The target is a PEGA domain-containing protein from Alcaligenaceae, possibly a single domain of it: MAVRVAVRPWGEVLINGRSRGVSPPLREISLAPGRYQVTVRNASAGDHSMTLTVAPDRPAVISHEFK

The starting binder is a nanobody, numbered sequentially along its chain: QVQLQESGGGLVQAGGSLRLSCVASGRTSGLDIDVWFRQAPGKERKFVAAIVLGVLVYAESVKGRFTISRDNAKNTVHLQMNSLKPEDTAVYYCHSYDLRRREQYWGKGTQVTVSS

Co-folded model of the target and the binder:
């Protein structure tokens, strides 16, 4: 399943504790259906965490805006 | 250790231009993310522009008027500010982040004042 990623101005995206890269340029992560712990990390603003559920019939997005 | 120093601020008439510079000194390899912030009196610090692994990102309020760039040979990040407005008046701070070392650095700021 393709999960769209949009972090402004930027953030490192961690899925279950593992870095998947920095958005931007990261725009998409492929994840199997299931539940995931997501952290979006920005050096000046800190961490923002969420639980993400990925399902076959439901689009999922990792989105966050740091000030 | 990395030190950042801004320059290029000053007083300018509305509609004018300024070019800010942020020079990095010390161990400058691995600075992966460069950011300009600004803080107006009595307000929270706000994002202005960034270079993130080569991708340029701008706040909506400055898009089309400001341009961020980096001179790697001189370890300098620039902010070209055109069509300046009184609401651009603020202290401008540069910020850099080393992803590998997980280390962030801040400059001391440079004042920009735009008169009407």
């Amino acid at each position: 399943m393709a999960v769209r990623v949009a972090v402004r101005p930027w953030g490192e995206v961690l899925i279950n504790g593992r870095s998947r890269g920095v958005s931007p340029p990261l725009r998409e992560i492929s994840l199997a259906p299931g539940r995931y712990q997501v952290t979006v990390r920005n050096a000046s603003a800190g961490d923002h965490s969420m639980t993400l559920t990925v399902a076959p019939d439901r689009p999922a997005v990792i989105s966050h805006e740091f000030k | 250790q990395v030190q950042l120093q801004e320059s290029g601020g000053g007083l300018v008439q509305a509609g004018g231009s300024l070019r800010l510079s942020c020079v990095a000194s010390g161990r400058t390899s691995g600075l992966d993310i460069d950011v300009w912030f600004r803080q107006a009196p009595g307000k929270e610090r706000k994002f202005v522009a960034a270079i993130v692994l080569g991708v340029l990102v701008y706040a909506e309020s400055v898009k089309g008027r400001f341009t961020i760039s980096r001179d790697n040979a001189k370890n300098t990040v620039h902010l070209q500010m055109n069509s300046l407005k009184p609401e651009d008046t603020a202290v401008y701070y540069c910020h850099s982040y080393d992803l590998r070392r997980r280390e962030q650095y801040w400059g001391k700021g440079t004042q920009v004042t735009v008169s009407s």

All structures and binding effects described here are computed predictions, not measurements.

Relative to the starting sequence, which serves as the first template, p.Val55Leu makes the nanobody a far poorer predicted binder. Val55, in CDR2, rests against the target's Pro24 and Pro25, whereas the leucine design has no reliably modelled placement. Leucine is just as hydrophobic but longer, so the rigid proline rings may leave little room for extra reach.

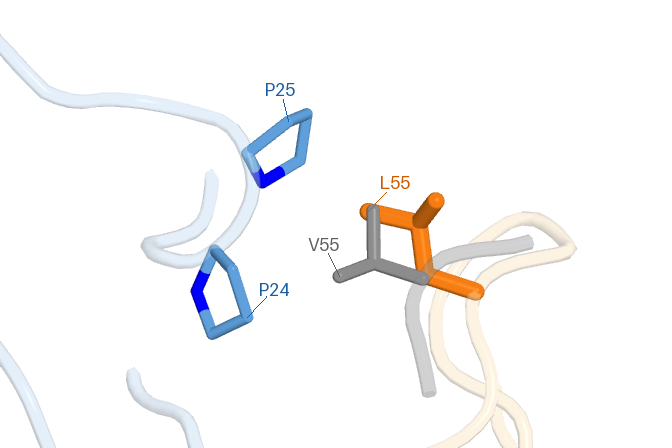
Close-up of p.Val55Leu with target Pro24 and Pro25, showing the old side chain in gray, the new one in orange and target residues in blue. The close-ups each come from a single predicted structure, whose polar contacts are dashed; the text goes by what most predictions agree on, which may be fewer bonds.

The second design examines p.Leu53Asp + p.Arg102Lys. Predicted binding is greatly diminished, and the complex cannot be modelled with confidence. In the template, CDR2 Leu53 covers target Val22 and Pro25, while CDR3 Arg102 forms a salt bridge with target Glu12. Aspartate brings charge to a nonpolar patch, and lysine keeps the positive charge but changes its geometry; either could be responsible.

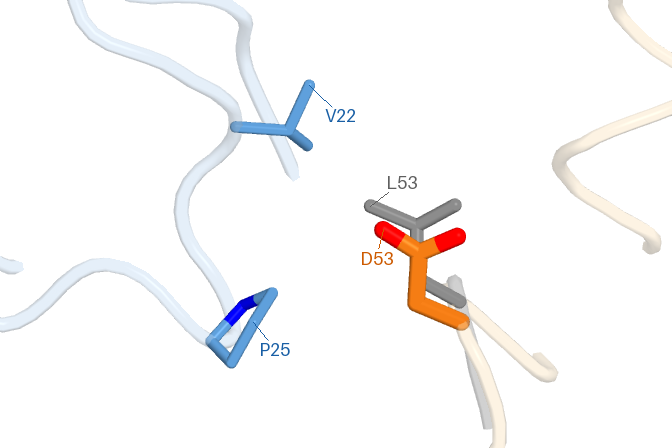
p.Leu53Asp beside target Val22 and Pro25, with the variant laid onto the template's pose.

The pair p.Val52Ile + p.Arg102Thr leaves the predicted hold on the target much looser, with no dependable binding geometry. Isoleucine enlarges a CDR2 side chain that already meets target Trp10 and Pro24, and threonine cannot form a salt bridge with target Glu12. Crowding and the lost charge pair are both plausible causes.

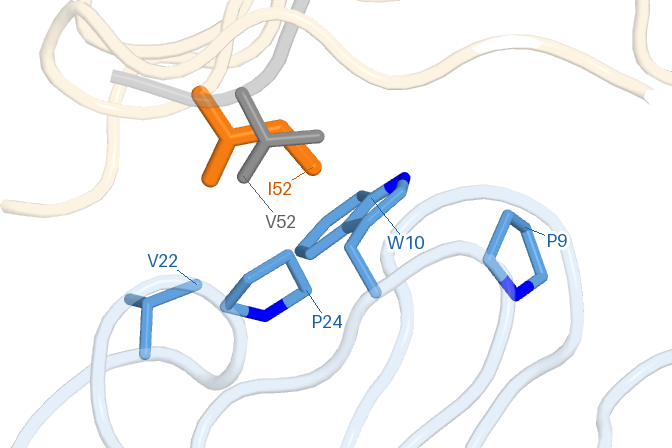
p.Val52Ile among target Pro9, Trp10, Val22 and Pro24.

With p.Ala59Val + p.His95Arg, predicted affinity worsens sharply and the binder's position becomes uncertain. In the template, CDR2 Ala59 has no stable contact with the target, and CDR3 His95 only grazes target Ala43 and Ser44. Such sparse contacts do not explain the loss, although these small, neutral target residues offer arginine no countercharge.

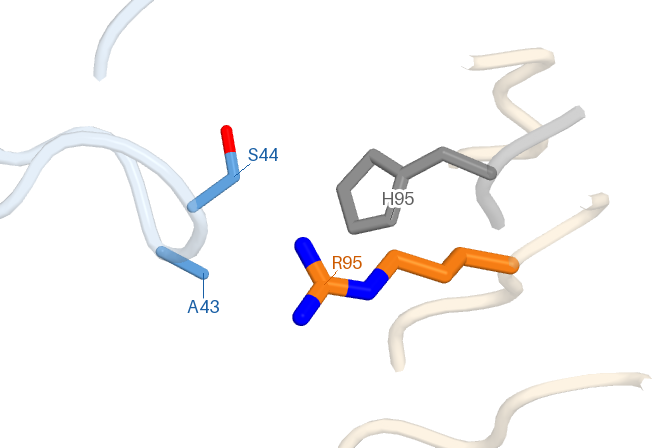
p.His95Arg near target Ala43 and Ser44.

Against the target, p.Tyr58Gln + p.His95Val makes for a much worse predicted binder, again without a trustworthy model of the complex. CDR2 Tyr58 hydrogen-bonds to target Arg8 through its backbone, which glutamine could also do, and binder His95 is marginal to the interface. An indirect effect on the nanobody's shape is possible, but cannot be assigned to either substitution.

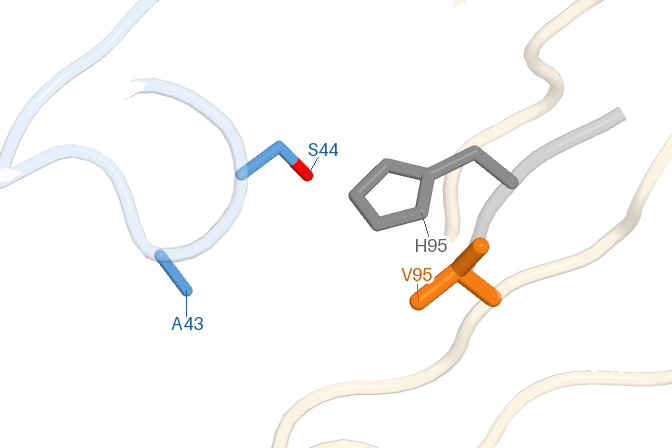
p.His95Val near target Ala43 and Ser44.

Compared with the template, p.Tyr97Leu yields a far poorer binder in the prediction. Tyr97, in CDR3, lies against target Trp10 and Ala43, and with leucine no arrangement of the two proteins is convincing. Hydrophobicity alone therefore seems insufficient: leucine lacks both the flat ring that suits a tryptophan neighbor and the hydroxyl at its tip.

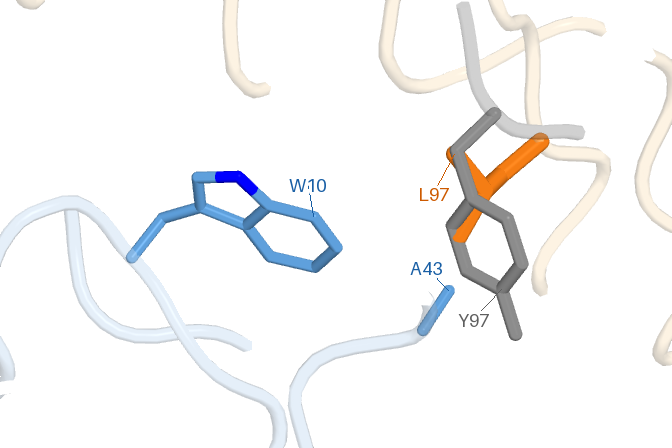
p.Tyr97Leu with target Trp10 and Ala43.

The next design tests p.Leu53Phe + p.Gln104His. Computed binding is greatly diminished, and the binding mode is unresolved. Phenylalanine keeps binder position 53 nonpolar for target Val22 and Pro25. CDR3 Gln104 touches target Ala43 and hydrogen-bonds to its backbone, an interaction that the shorter, stiffer histidine may not reproduce. This design alone cannot separate the two effects.

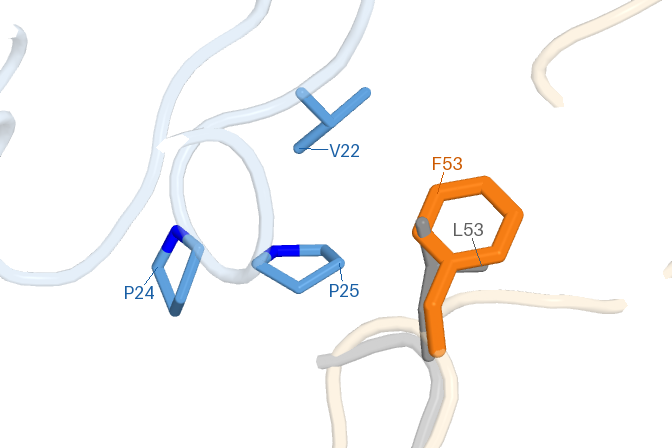
p.Leu53Phe beside target Val22, Pro24 and Pro25.

Introducing p.Leu99Phe + p.Arg102Lys leaves the modelled hold far looser than the template's, with no reliable placement. CDR3 Leu99 contacts target Val22, and phenylalanine preserves its nonpolar character. Every design so far that replaces binder Arg102 fares badly, suggesting that target Glu12 favors arginine's reach and broad guanidinium group, though each also carries another substitution.

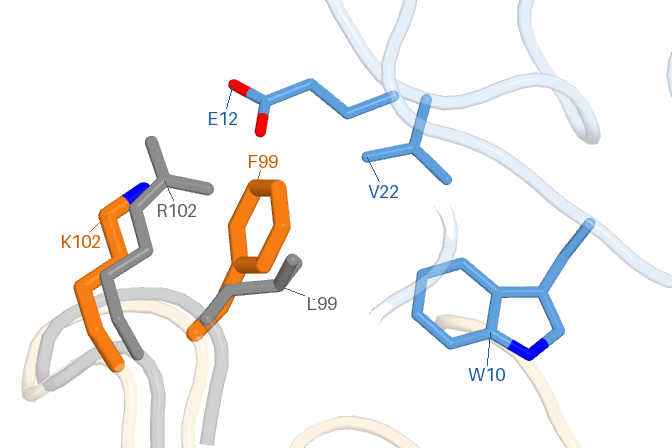
p.Leu99Phe + p.Arg102Lys with target Trp10, Glu12 and Val22.

For p.Val57Thr + p.Tyr97Phe, predicted affinity falls steeply, and the interface is no longer well defined. Threonine introduces a hydroxyl where CDR2 Val57 meets target Pro9, while phenylalanine removes one from the ring facing target Trp10 and Ala43. At least one of these small changes in polarity appears poorly tolerated.

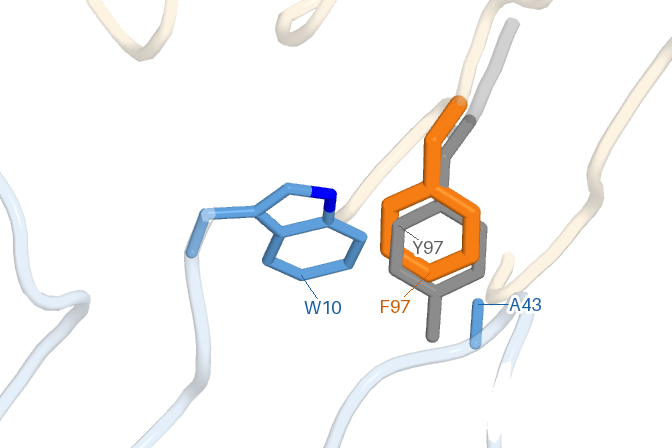
p.Tyr97Phe with target Trp10 and Ala43.

The combination p.Val55Met + p.His95Thr makes for a worse predicted binder, and it docks differently. Binder Met55 meets target Trp10 and Ala43 instead of Pro24 and Pro25, while binder Thr95 brushes target Pro25, away from the histidine's former neighbors. Together with the leucine result, this suggests that the original arrangement needs a compact residue at binder position 55, although the threonine may contribute.

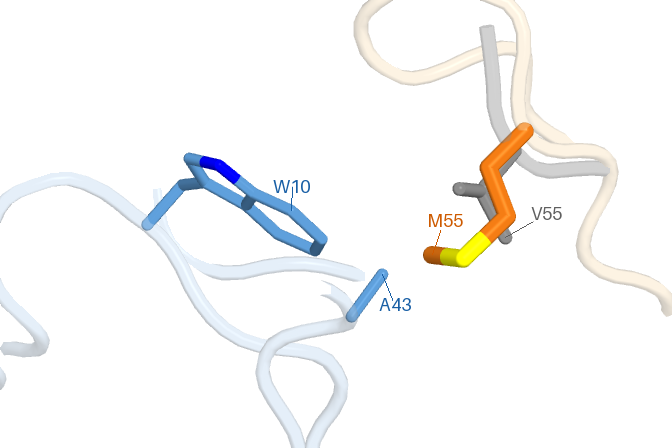
p.Val55Met with target Trp10 and Ala43, the old binder laid onto the new pose.

Relative to the template, still the starting sequence, p.Tyr97Lys gives a far poorer predicted binder whose placement is uncertain. Lysine exchanges the ring against target Trp10 and Ala43 for a flexible, charged chain. Although cations can interact favorably with tryptophan, that evidently does not make up for the tyrosine here.

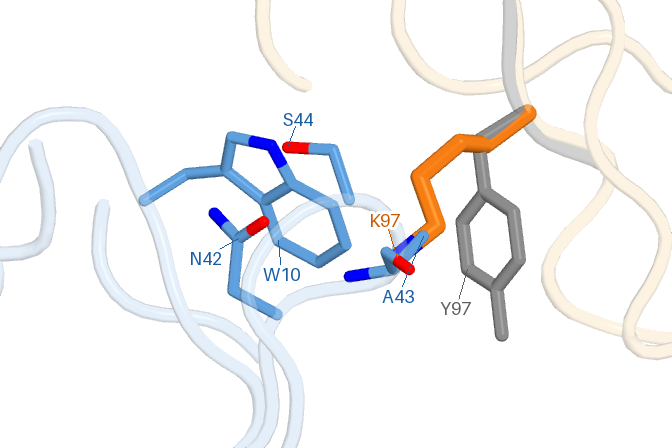
p.Tyr97Lys near target Trp10, Asn42, Ala43 and Ser44, with the variant laid onto the template's pose.

Here p.Ala59Arg + p.Leu99Phe is examined. Predicted binding is enhanced, and this design becomes the template. Binder Phe99 keeps the contact with target Val22 and also reaches Trp10, while Arg59 lightly contacts target Arg8 and Lys67. Elsewhere, framework Glu44 gains a salt bridge with target Lys67, and binder Arg102 no longer sits near the like-charged target Arg41. The ring's wider coverage may help, but neither substitution is isolated. The result also casts further suspicion on p.Arg102Lys, which accompanied Phe99 earlier.

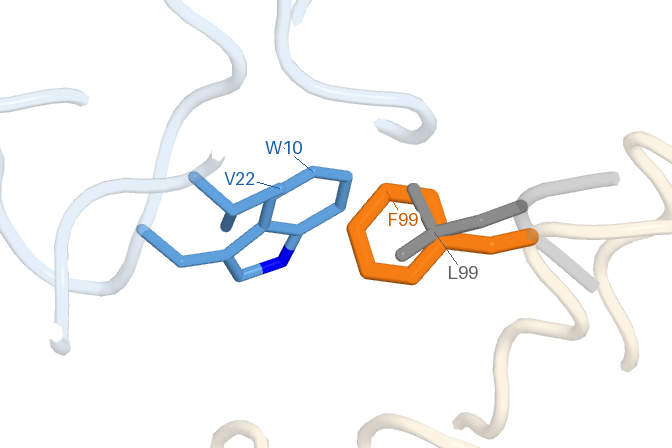
p.Leu99Phe with target Trp10 and Val22.

On this new template, p.Tyr97Met leaves the predicted hold much looser. Binder Met97 still touches target Trp10 but not Ala43, and the nanobody shifts. Framework Phe37 picks up target Ser44, but Glu44 loses its salt bridge to target Lys67, Val52 leaves target Pro24, and Tyr58 loses its backbone hydrogen bond to target Arg8. These distant losses suggest that tyrosine helps to orient the whole binder.

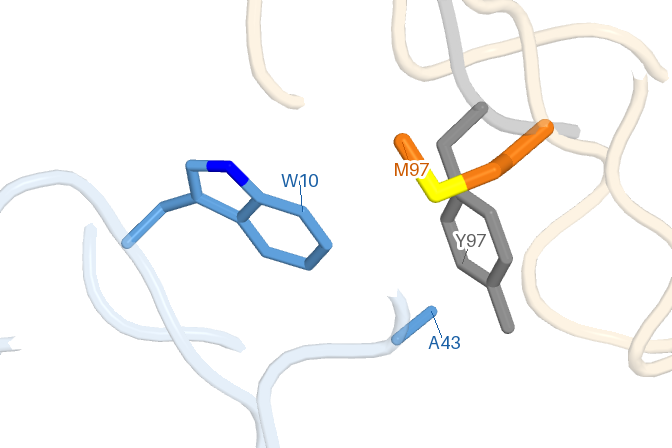
p.Tyr97Met with target Trp10 and Ala43.

With p.Arg101Leu, predicted affinity improves, and the substitution is carried into the template. Neither arginine nor leucine at this CDR3 position makes a persistent contact with the target, so the contacts do not explain the gain. Removing a positive charge from an arginine-rich loop might alter its conformation or electrostatics, but this is conjecture.

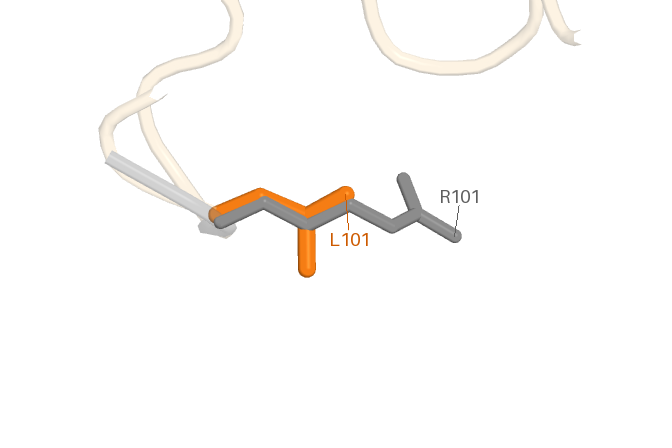
p.Arg101Leu, with no target residue close enough to be drawn.

Against the target, p.Tyr97Glu makes for a far worse predicted binder, with no credible docked structure. Glutamate places a carboxylate where tyrosine met target Trp10 and Ala43, neither of which can neutralize it. Since leucine, methionine and lysine also fare badly as single substitutions, loss of the tyrosine itself is the likely common cause.

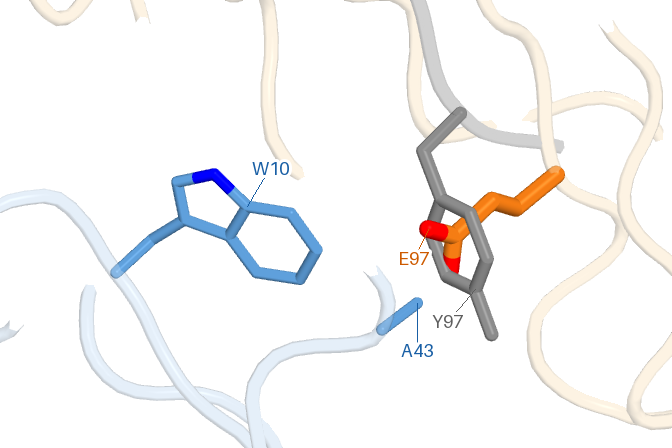
p.Tyr97Glu with target Trp10 and Ala43.

Relative to the template, p.Asp34Asn + p.Leu53Phe makes the nanobody a better predicted binder, and both substitutions are retained. Binder Phe53 covers target Val22 and Pro25 as leucine did, perhaps more fully, and framework Phe47 gains a contact with target Phe66. CDR1 position 34 loses a charge but has no lasting target contact before or after. Credit cannot be divided, but Phe53 is evidently acceptable, so its earlier poor showing probably reflects p.Gln104His or the different template.

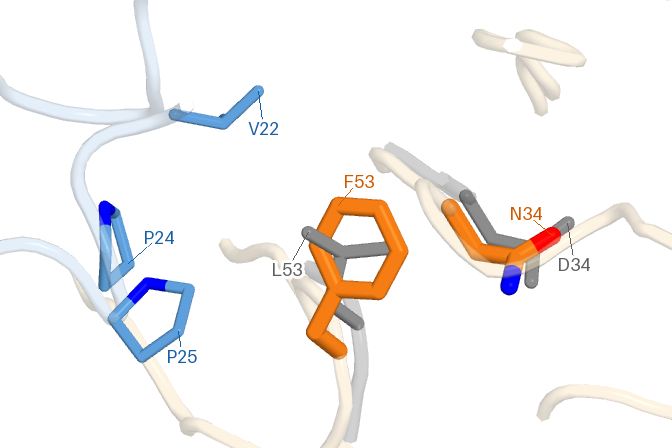
p.Asp34Asn + p.Leu53Phe, with target Val22, Pro24 and Pro25.

The following design examines p.Phe53Tyr + p.Tyr97His. Predicted binding is greatly diminished, and the model finds no secure placement. Tyrosine adds a hydroxyl beside the nonpolar target Val22 and Pro25, while histidine offers target Trp10 and Ala43 a smaller, more polar ring. The sensitivity of binder position 97 could account for the loss, so Tyr53 cannot be judged separately.

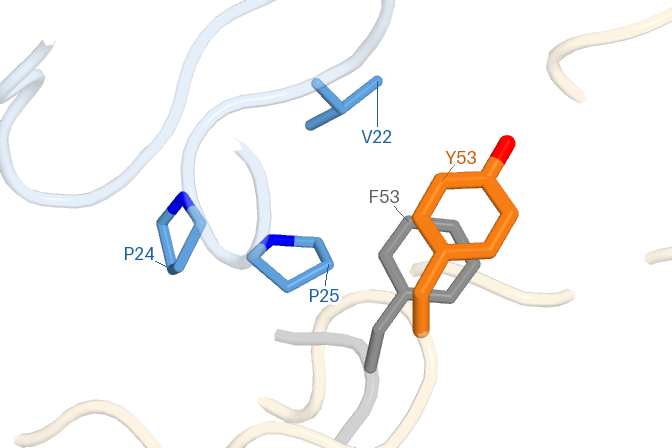
p.Phe53Tyr beside target Val22, Pro24 and Pro25.

The pair p.Val35Ile + p.Arg59Asp leaves the predicted hold looser than the template's. In CDR1, Ile35 skims target Pro9 as well as the Trp10 that valine approached. Binder Arg59 lightly contacts target Arg8, Glu65, Phe66 and Lys67, whereas Asp59 sits near the like-charged Glu65. Framework Phe47 loses its contacts with target Arg8, Glu65 and Phe66, and binder Lys63 comes near target Arg8, another like-charge pairing. Repulsion may loosen this edge of the interface, though a contribution from Ile35 is not excluded.

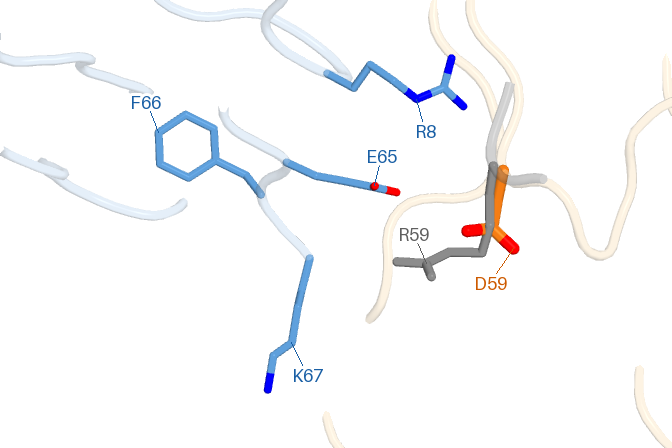
p.Arg59Asp with target Arg8, Glu65, Phe66 and Lys67.

The best design overall is thus the sixteenth, carrying p.Asp34Asn + p.Leu53Phe + p.Ala59Arg + p.Leu99Phe + p.Arg101Leu. It is predicted to bind far better than the starting nanobody, with a confidently modelled interface.

Its sequence is: QVQLQESGGGLVQAGGSLRLSCVASGRTSGLDINVWFRQAPGKERKFVAAIVFGVLVYRESVKGRFTISRDNAKNTVHLQMNSLKPEDTAVYYCHSYDFRLREQYWGKGTQVTVSS

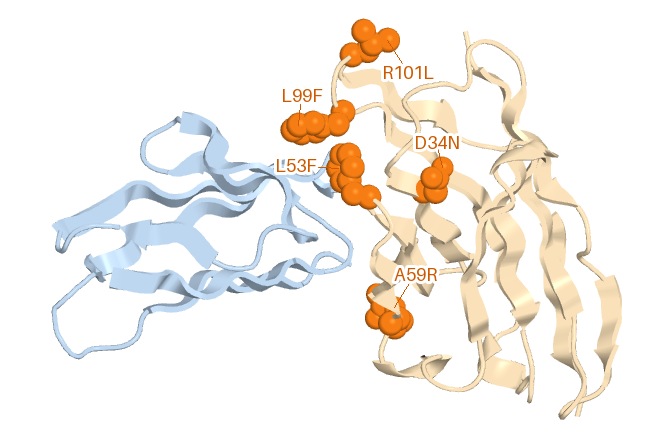
The whole final complex, with the target in pale blue, the binder in pale orange and side chains that differ from the start as orange spheres.

The predictions favor a binder that covers the target's Pro9, Trp10, Val22, Pro24 and Pro25 with closely fitted nonpolar side chains. The best-supported requirement is tyrosine at binder position 97, against target Trp10 and Ala43. Compact residues complete the fit, with binder Ile33 and Val52 at Trp10, Val55 at Pro24 and Pro25, and Val57 at Pro9. Phenylalanine suits binder positions 53 and 99, both beside target Val22, although each was tested only alongside another substitution.

Around this patch, the models favor complementary charges: binder Arg102 with target Glu12, Glu44 with target Lys67, and Glu60 with target Arg8. Binder Gln104 hydrogen-bonds to the backbone of target Ala43, and Tyr58 uses its own backbone to bond to target Arg8. Aromatic framework residues extend the interface, with Trp106 against target Ser44 and Phe47 along target Arg8, Pro9 and Glu65 to Lys67, where it also makes a backbone hydrogen bond. Away from direct contact, leucine is preferred to arginine at binder position 101.

The predictions argue most firmly against replacing binder Tyr97 or lengthening Val55. On the weaker evidence of paired substitutions, they also discourage changing binder His95, Arg102 or Gln104, putting polar groups against the target's nonpolar patch, and placing a negative charge near target Glu65.